Nanobody edits against an XRE-family transcriptional regulator from Pseudochelatococcus contaminans

A glutamate near the end of a target helix, ringed by hydrogen bonds from the starting nanobody, is the most distinctive residue of this site. The target is a transcriptional regulator with an XRE-family helix-turn-helix domain from Pseudochelatococcus contaminans, and the sequence may cover just one domain. All structures and outcomes here come from computational models, and none has been checked in the laboratory.

Target sequence: MITPTQSKMARAALDWSIRDLARQAAVGVSTVTRFENGQGEPIPATVQAIKLALEAEGIRFTEHGVEMPALGGNDE

Starting nanobody: QVQLQESGGGLVQAGGSLRLSCAASGGTLSNYWMGWFRQAPGKEREFVAASSPSGSRTYYADSVRGRFTISRDNAKNTVYLEMNSLKPEDTAVYYCAARPPPPRNVRDPSLWDFWGQGTQVTVSS

Modelled complex:
Amino acid sequence: MITPTQSKMARAALDWSIRDLARQAAVGVSTVTRFENGQGEPIPATVQAIKLALEAEGIRFTEHGVEMPALGGNDE
Amino acid sequence: QVQLQESGGGLVQAGGSLRLSCAASGGTLSNYWMGWFRQAPGKEREFVAASSPSGSRTYYADSVRGRFTISRDNAKNTVYLEMNSLKPEDTAVYYCAARPPPPRNVRDPSLWDFWGQGTQVTVSS
């Protein structure tokens, strides 16, 4: 599962608000807020939805961070 | 399967503008990376522009950067290519393309799954 810190880093790389991520992951804004603030136990399906929405935009998660790889010959 | 239909091509004078549209059916564009490619007579199909599913990330060939803009209206299931400052070398058949995430090399036409039939753009001097 990705961490709250990784979700924040990925949002920053995309210049996304919490609302943007919630919309793209099809989850509630409060759900993203709770997850990113470390509040309560994360629901695995919710965290996976957040991860997939970020990965669909080209984010790659590393052990402790994120990458936004170039996607073309002159971008990689 | 998603089906793509381009429109908006035509004849335009150098320095002019056109807006191409690509309407999708049989699928939802918010689930796809979308792209524009073009092919001039006797040349290989080449990359023009790409947009991430949200529209937040866009990519352009160097030859069109600053002149062309890819955008999308996910509510209308349509992607656009706004072409400004057109040059004779922009003359080509323009194709809309789609692929599901995750993204791969956007410049490689062989990595795109669904294609429109193309619309002709002719730029006269």
């Amino acid at each position: 599962m990705i961490t709250p810190t990784q979700s924040k880093m990925a949002r920053a790389a995309l210049d996304w608000s919490i609302r943007d991520l919630a919309r793209q992951a099809a989850v509630g804004v409060s759900t993203v807020t709770r997850f990113e603030n470390g509040q309560g136990e994360p629901i695995p399906a919710t965290v996976q939805a957040i991860k997939l929405a970020l990965e669909a935009e080209g984010i790659r998660f590393t052990e402790h961070g994120v990458e936004m790889p170039a996607l073309g010959g002159n971008d990689e | 399967q998603v089906q793509l239909q381009e429109s908006g091509g035509g004849l335009v004078q150098a320095g002019g503008s056109l807006r191409l549209s690509c309407a999708a059916s049989g699928g939802t564009l918010s689930n796809y990376w979308m792209g524009w490619f073009r092919q001039a007579p006797g040349k290989e199909r080449e990359f023009v522009a790409a947009s991430s599913p949200s529209g937040s990330r866009t990519y352009y060939a160097d030859s069109v950067r600053g002149r062309f803009t890819i955008s999308r209206d996910n509510a209308k299931n349509t992607v656009y290519l706004e072409m400004n400052s057109l040059k004779p070398e922009d003359t080509a058949v323009y194709y809309c393309a789609a692929r599901p995430p995750p993204p791969r090399n956007v410049r490689d036409p062989s990595l795109w799954d669904f294609w429109g039939q193309g619309t002709q753009v002719t730029v006269s001097s």

Numbering is sequential along each chain and follows no antibody scheme. The glutamate is target E57, which initially bonds with binder S52, S54 and R57 in CDR2. Nearby on the target are helical L14, Q24 and A56 and loop residues W16, G58, M68, L71 and G72. Binder CDR1 contributes W33, and CDR3 lies along target A56, G58, L71 and G72. Every edit is made in the binder, on the best design so far.

1. S52H is predicted to destabilize the complex severely. Binder S52 in CDR2 hydrogen-bonds to target E57, whereas the histidine variant has no reliably modelled binding mode. A short hydroxyl suits a nearby carboxylate, and an imidazole ring is probably too bulky to take its place. Serine stays.

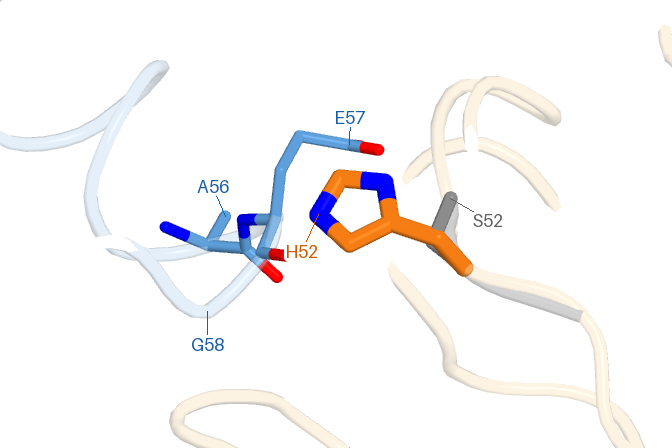
S52H near target A56, E57 and G58, overlaid on the earlier design's pose, with the old side chain gray, the new one orange and target residues blue. Each close-up shows one of several predicted models, with close polar atoms joined by dashes; the text goes by what most predictions agree on, which may be fewer bonds.

2. P101Y scores far below the starting design. Binder P101 in CDR3 rests against target A56, but with tyrosine the model cannot place the nanobody with confidence. The large ring may crowd the helix, or the loop may need proline's rigidity. The edit is dropped.

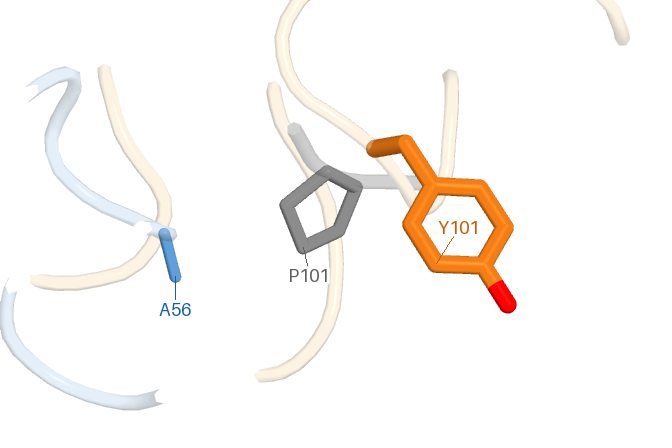
P101Y beside target A56, overlaid on the earlier design's pose.

3. R57A is expected to reduce affinity sharply. Binder R57 in CDR2 lies against target L14 and M68 and hydrogen-bonds to the backbone of target E57. Alanine has neither the reach nor the polar tip for these roles, which plausibly explains why no dependable pose emerges. Arginine is retained.

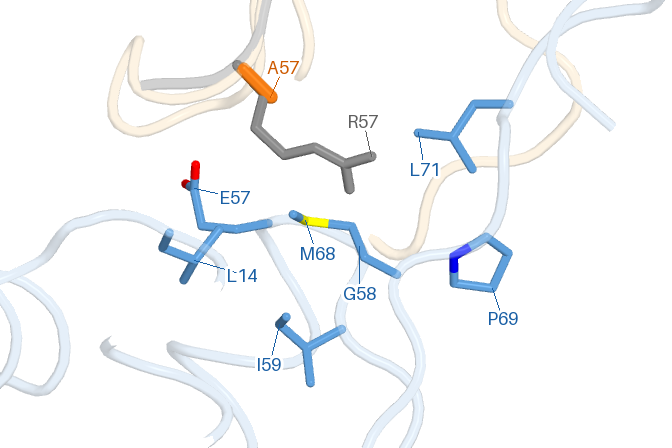
R57A among target L14, E57, M68 and L71, superimposed on the earlier design's pose.

4. With S54Y, predicted affinity is much lower. Binder S54 in CDR2 touches target Q24 and bonds to target E57 through both its backbone and its side chain. The variant's placement is uncertain. Tyrosine keeps a hydroxyl but probably holds it too far out to reproduce this compact arrangement, and the edit is discarded.

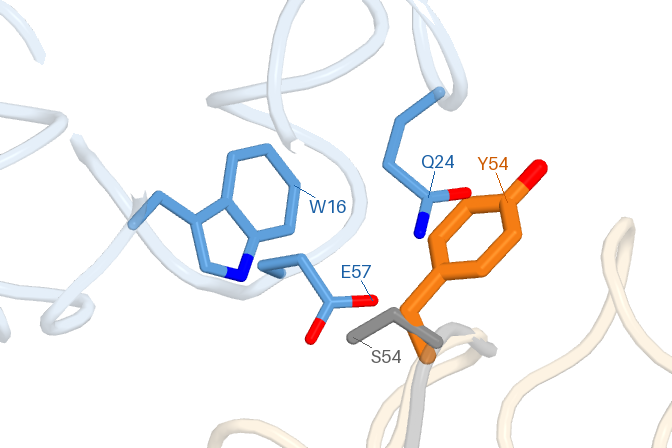
S54Y with target W16, Q24 and E57.

5. P53G comes out far behind in the prediction. Binder P53 only grazes target A56 and E57, yet the glycine variant settles into no convincing pose. The proline sits between the two serines that bond to target E57, so it may hold them in position in a way that flexible glycine cannot. Proline stays.

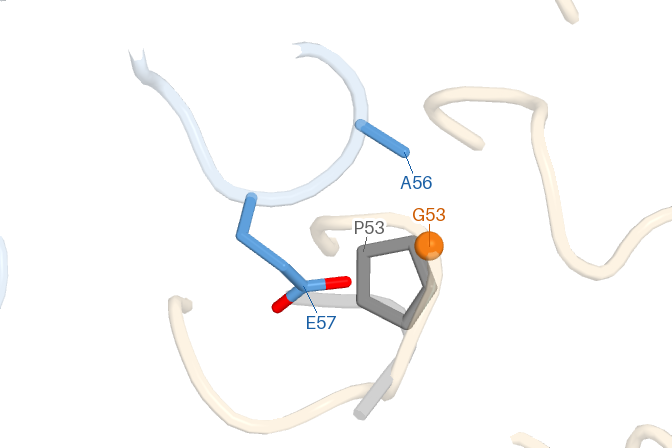
P53G next to target A56 and E57.

6. S52D is predicted to destabilize the complex strongly. It replaces the hydroxyl that bonds to target E57 with a carboxylate, and no reliable pose results. Repulsion between the acids is a likely cause. Taken with S52H, this suggests that the position needs a small, neutral hydrogen-bond donor, and serine is again kept.

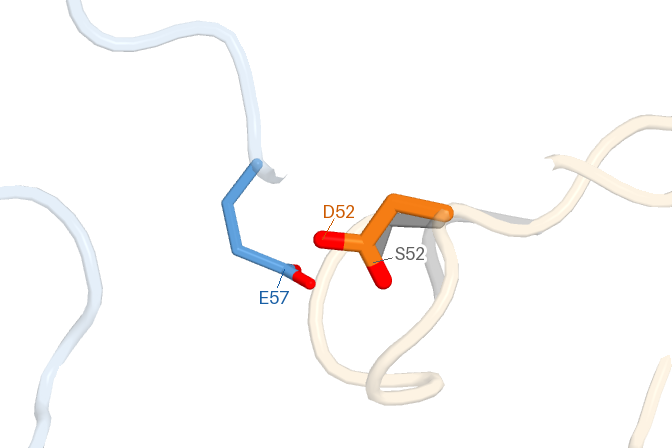
S52D facing target E57, overlaid on the earlier design's pose.

7. P103H scores below the starting design. Binder P103 in CDR3 fits against target G58 and L71, while the histidine variant cannot be positioned with confidence. A compact nonpolar ring seems to suit this glycine and leucine surface better than a larger, polar one. The edit is set aside.

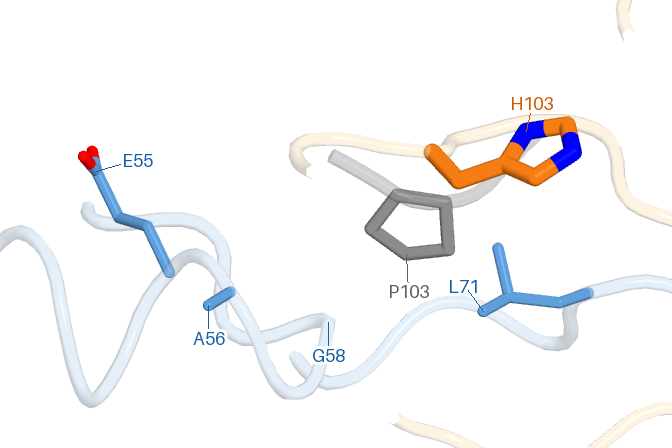
P103H with target E55, A56, G58 and L71.

8. Y59H is expected to enhance affinity. Binder Y59 in CDR2 contacts target L71; histidine keeps that contact and adds target G72, while binder R57 now also reaches target L71. The smaller ring may let CDR2 settle more closely against this target loop. This variant becomes the best design so far.

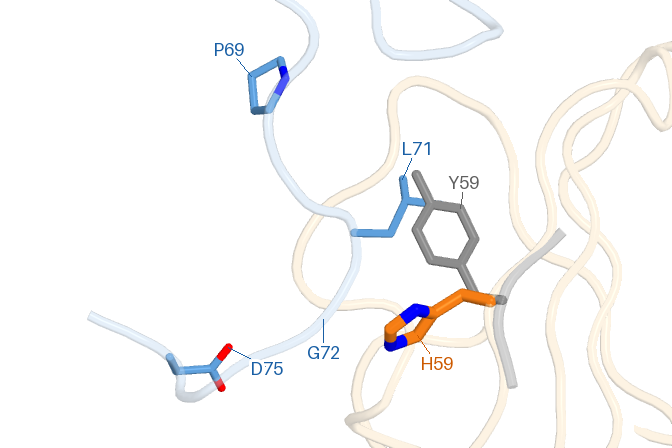
Y59H near target P69, L71, G72 and D75.

9. S56I gives a much lower predicted affinity than the Y59H design. Binder S56 in CDR2 both touches and hydrogen-bonds to target W16. Isoleucine keeps the touch but loses the bond, and binder S54 loses its own contact with that tryptophan. Extra hydrophobic bulk apparently does not compensate for the hydroxyl, so serine remains.

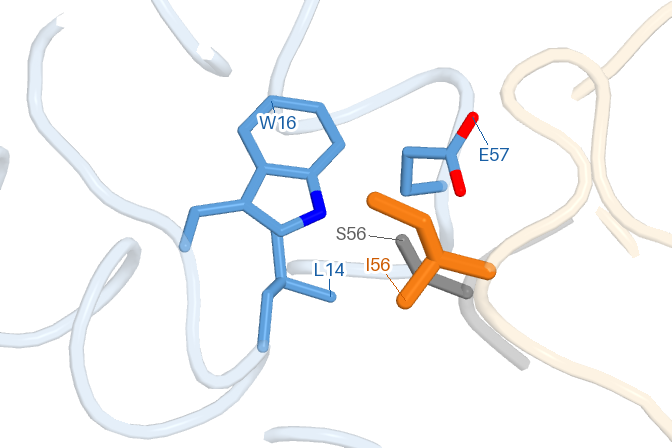
S56I with target L14, W16 and E57.

10. W33L comes out ahead of the Y59H design in the prediction. Binder W33 in CDR1 bonds to the backbone of target A56 and lies against target E57 and L71, whereas leucine only brushes L71. Binder P103 gains contact with target E57, but binder V106 loses its backbone hydrogen bond and close contact with target L71, and binder R107 no longer rests against target G72. These mostly lost contacts do not explain the gain, although removing the indole may relieve crowding. W33L/Y59H is now the best design so far.

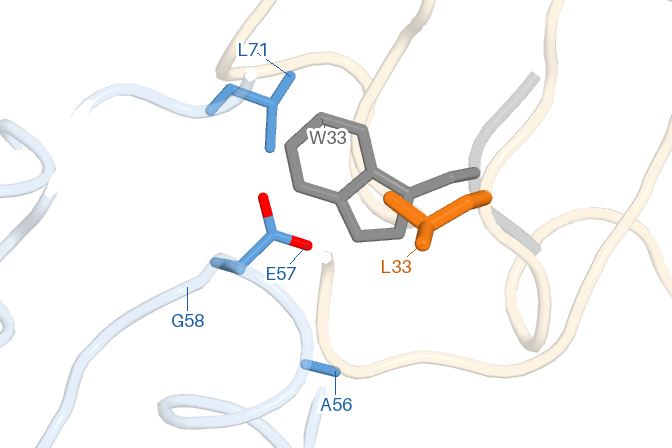
W33L among target A56, E57, G58 and L71.

11. S56D scores far below W33L/Y59H. The binder serine bonds to target W16, and with aspartate the pose becomes unreliable. Aspartate can accept a hydrogen bond, but it may bring an unfavorable charge close to target E57. As with S56I, the small neutral hydroxyl is preferred and kept.

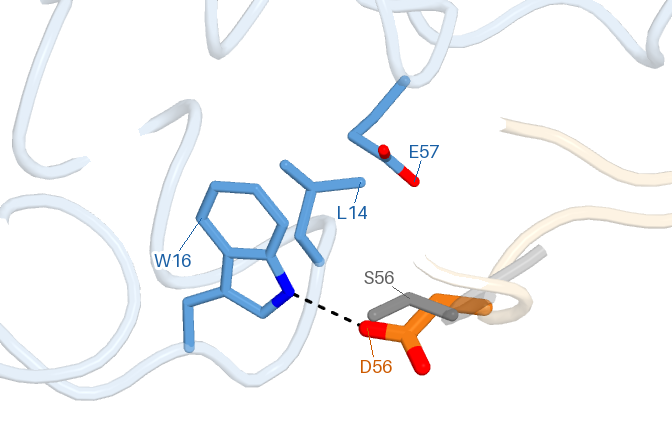
S56D near target L14, W16 and E57.

12. R57L is expected to reduce affinity greatly. Binder R57 by now contacts target L14, M68 and L71 and bonds to the backbone of target E57 and P69. Leucine touches only P69 and L71 and makes neither bond. Binder S52 gains contact with target L71, but binder S54 loses target W16 and binder P103 loses target E57. Together with R57A, this points to a need for both length and a hydrogen-bonding tip, and arginine stays.

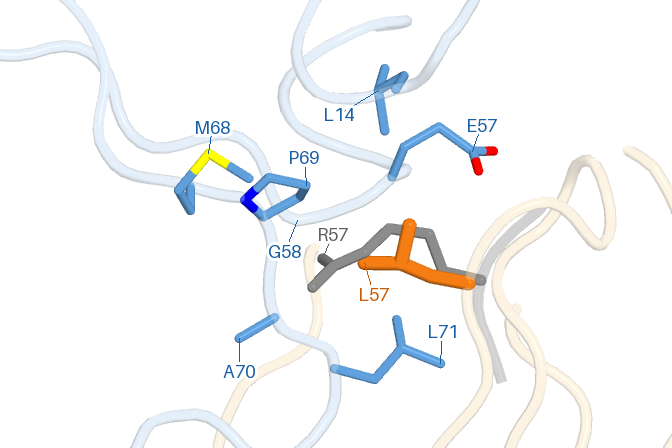
R57L with target L14, E57, M68, P69 and L71.

13. R107T leaves predicted affinity essentially unchanged. Binder R107 in CDR3 hydrogen-bonds to the backbone of target G72, which threonine scarcely reaches. The bond seems to contribute little, perhaps because water competes for it. The edit is not adopted.

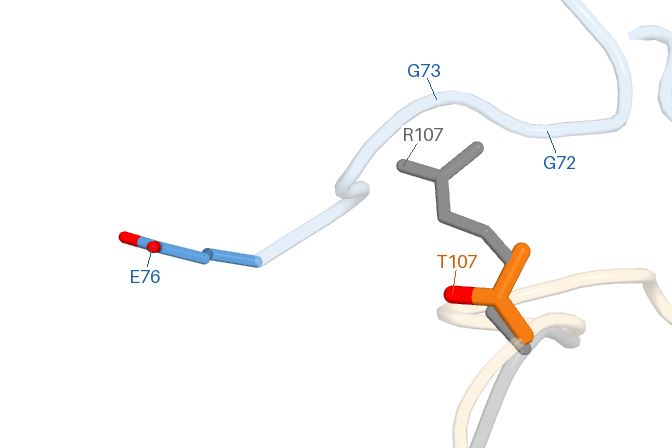
R107T near target G72, G73 and E76.

14. P53N comes out behind W33L/Y59H in the prediction. Both proline and asparagine contact target A56, and binder N105 gains contact with target D75 and a hydrogen bond to its backbone. The contacts therefore do not account for the decline. As with P53G, loss of proline's backbone restraint is a plausible cause, and proline is retained.

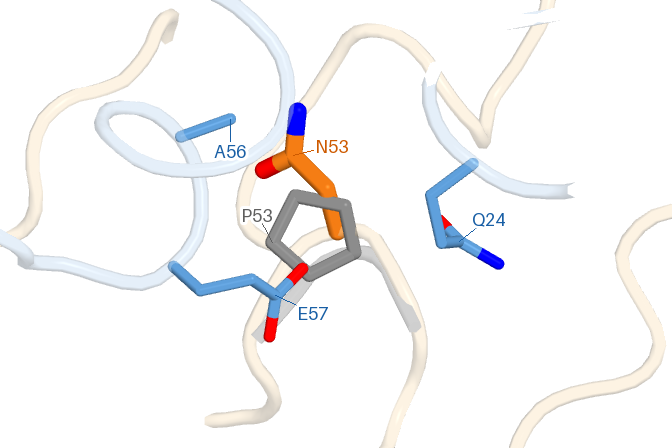
P53N with target Q24, A56 and E57.

15. S54E is predicted to destabilize the complex substantially. Binder S54 sits against target W16 and Q24 while bonding to target E57, and the glutamate variant has no trustworthy pose. Like tyrosine, glutamate is probably too long here, and it also sets one acid against another. The edit is dropped.

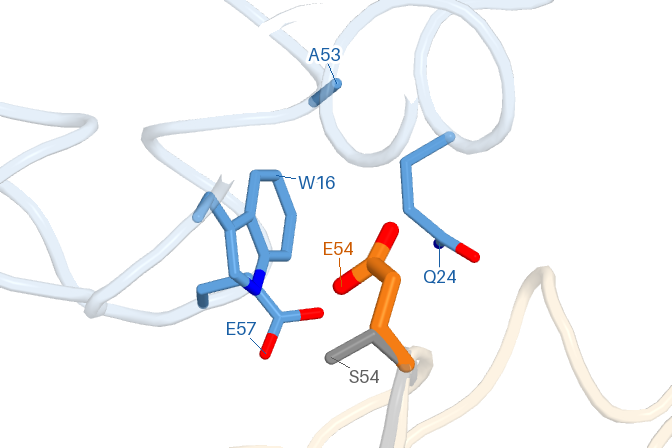
S54E near target W16, Q24, A53 and E57, superimposed on the earlier design's pose.

16. R104K scores about level with the best design so far. Binder R104 in CDR3 is close to the like-charged target R60, while lysine makes no persistent target contact. Easing that proximity brings no evident benefit, though lysine is also positive and says little about other charges. Arginine remains.

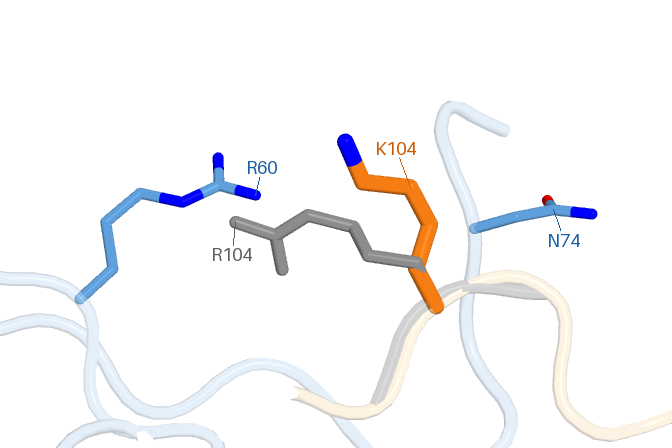
R104K with target R60 and N74.

17. With H59S, predicted affinity is about the same. Binder H59 contacts target L71 and G72, and serine keeps only L71. The earlier gain from Y59H may thus owe more to removing tyrosine's bulk than to reaching G72. Histidine is kept.

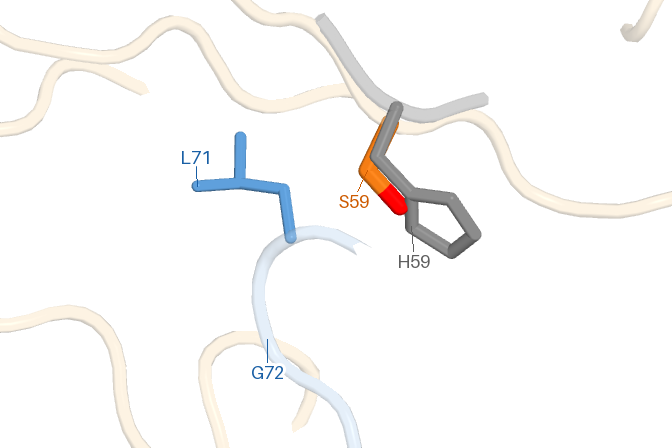
H59S beside target L71 and G72.

18. V106P is expected to reduce affinity. Binder V106 in CDR3 now only skims target L71 and G72, whereas proline sits more firmly against G72. That contact does not explain the loss; proline may instead constrain this stretch of backbone unfavorably. Valine stays.

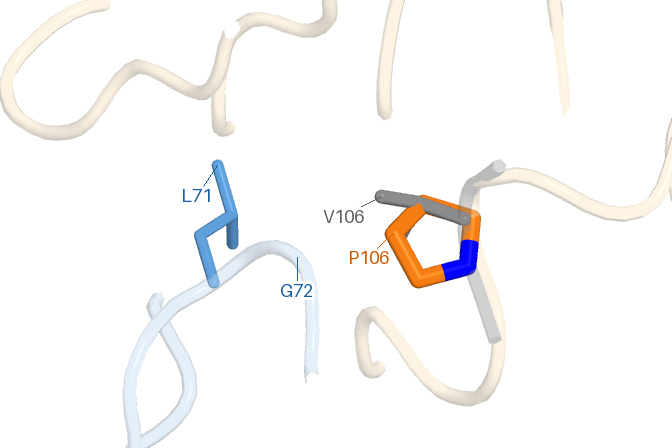
V106P beside target L71 and G72.

19. P102E scores far below W33L/Y59H. Binder P102 in CDR3 lightly touches target E55 and A56. Glutamate forms no lasting contact, and binder P103 loses its contact with target E57. A looser loop, repulsion from these target acids, or both could be responsible. The edit is discarded.

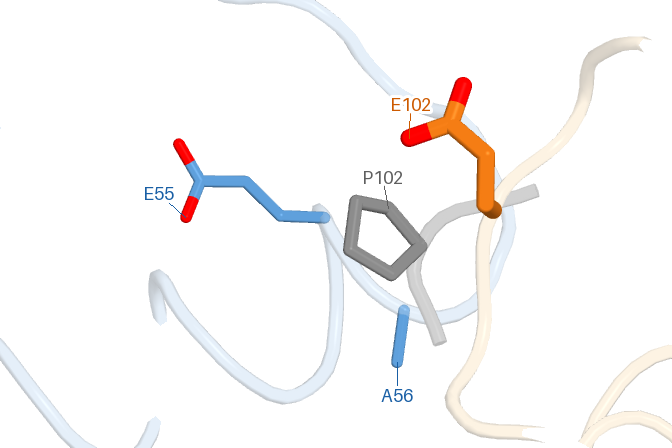
P102E near target E55 and A56.

The best design overall is W33L/Y59H. It comes out far ahead of the starting nanobody in the prediction, and its interface is modelled with moderate confidence.

Final nanobody: QVQLQESGGGLVQAGGSLRLSCAASGGTLSNYLMGWFRQAPGKEREFVAASSPSGSRTHYADSVRGRFTISRDNAKNTVYLEMNSLKPEDTAVYYCAARPPPPRNVRDPSLWDFWGQGTQVTVSS

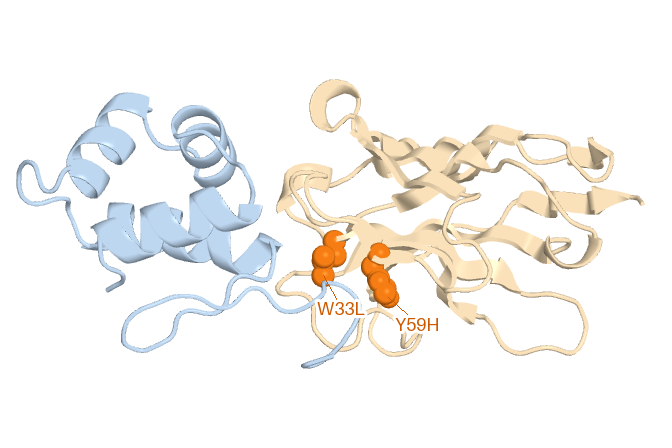
The whole final complex, with the target pale blue, the binder pale orange and the side chains that differ from the start as orange spheres.

For this target, the predictions favor an interface carried by CDR2 around target E57. Binder positions 52 and 54 call for small, neutral hydroxyls that bond to the glutamate, and position 56 for another that bonds to target W16. Binder position 57 favors arginine, long enough to lie across target L14, M68 and L71 while bonding to the backbone of target E57 and P69. Prolines are preferred at binder positions 53, 101, 102 and 103, probably because they shape the loops and present compact surfaces around target A56 and G58.

Near target L71, the predictions favor smaller side chains: leucine over tryptophan at binder position 33, and histidine, or about equally serine, in place of tyrosine at 59. Binder positions 104 and 107 each tolerate the one substitution tried. The changes to avoid are bulky or acidic replacements for binder S52, S54 and S56, a shorter nonpolar residue at 57, loss of the loop prolines, and a new proline at 106.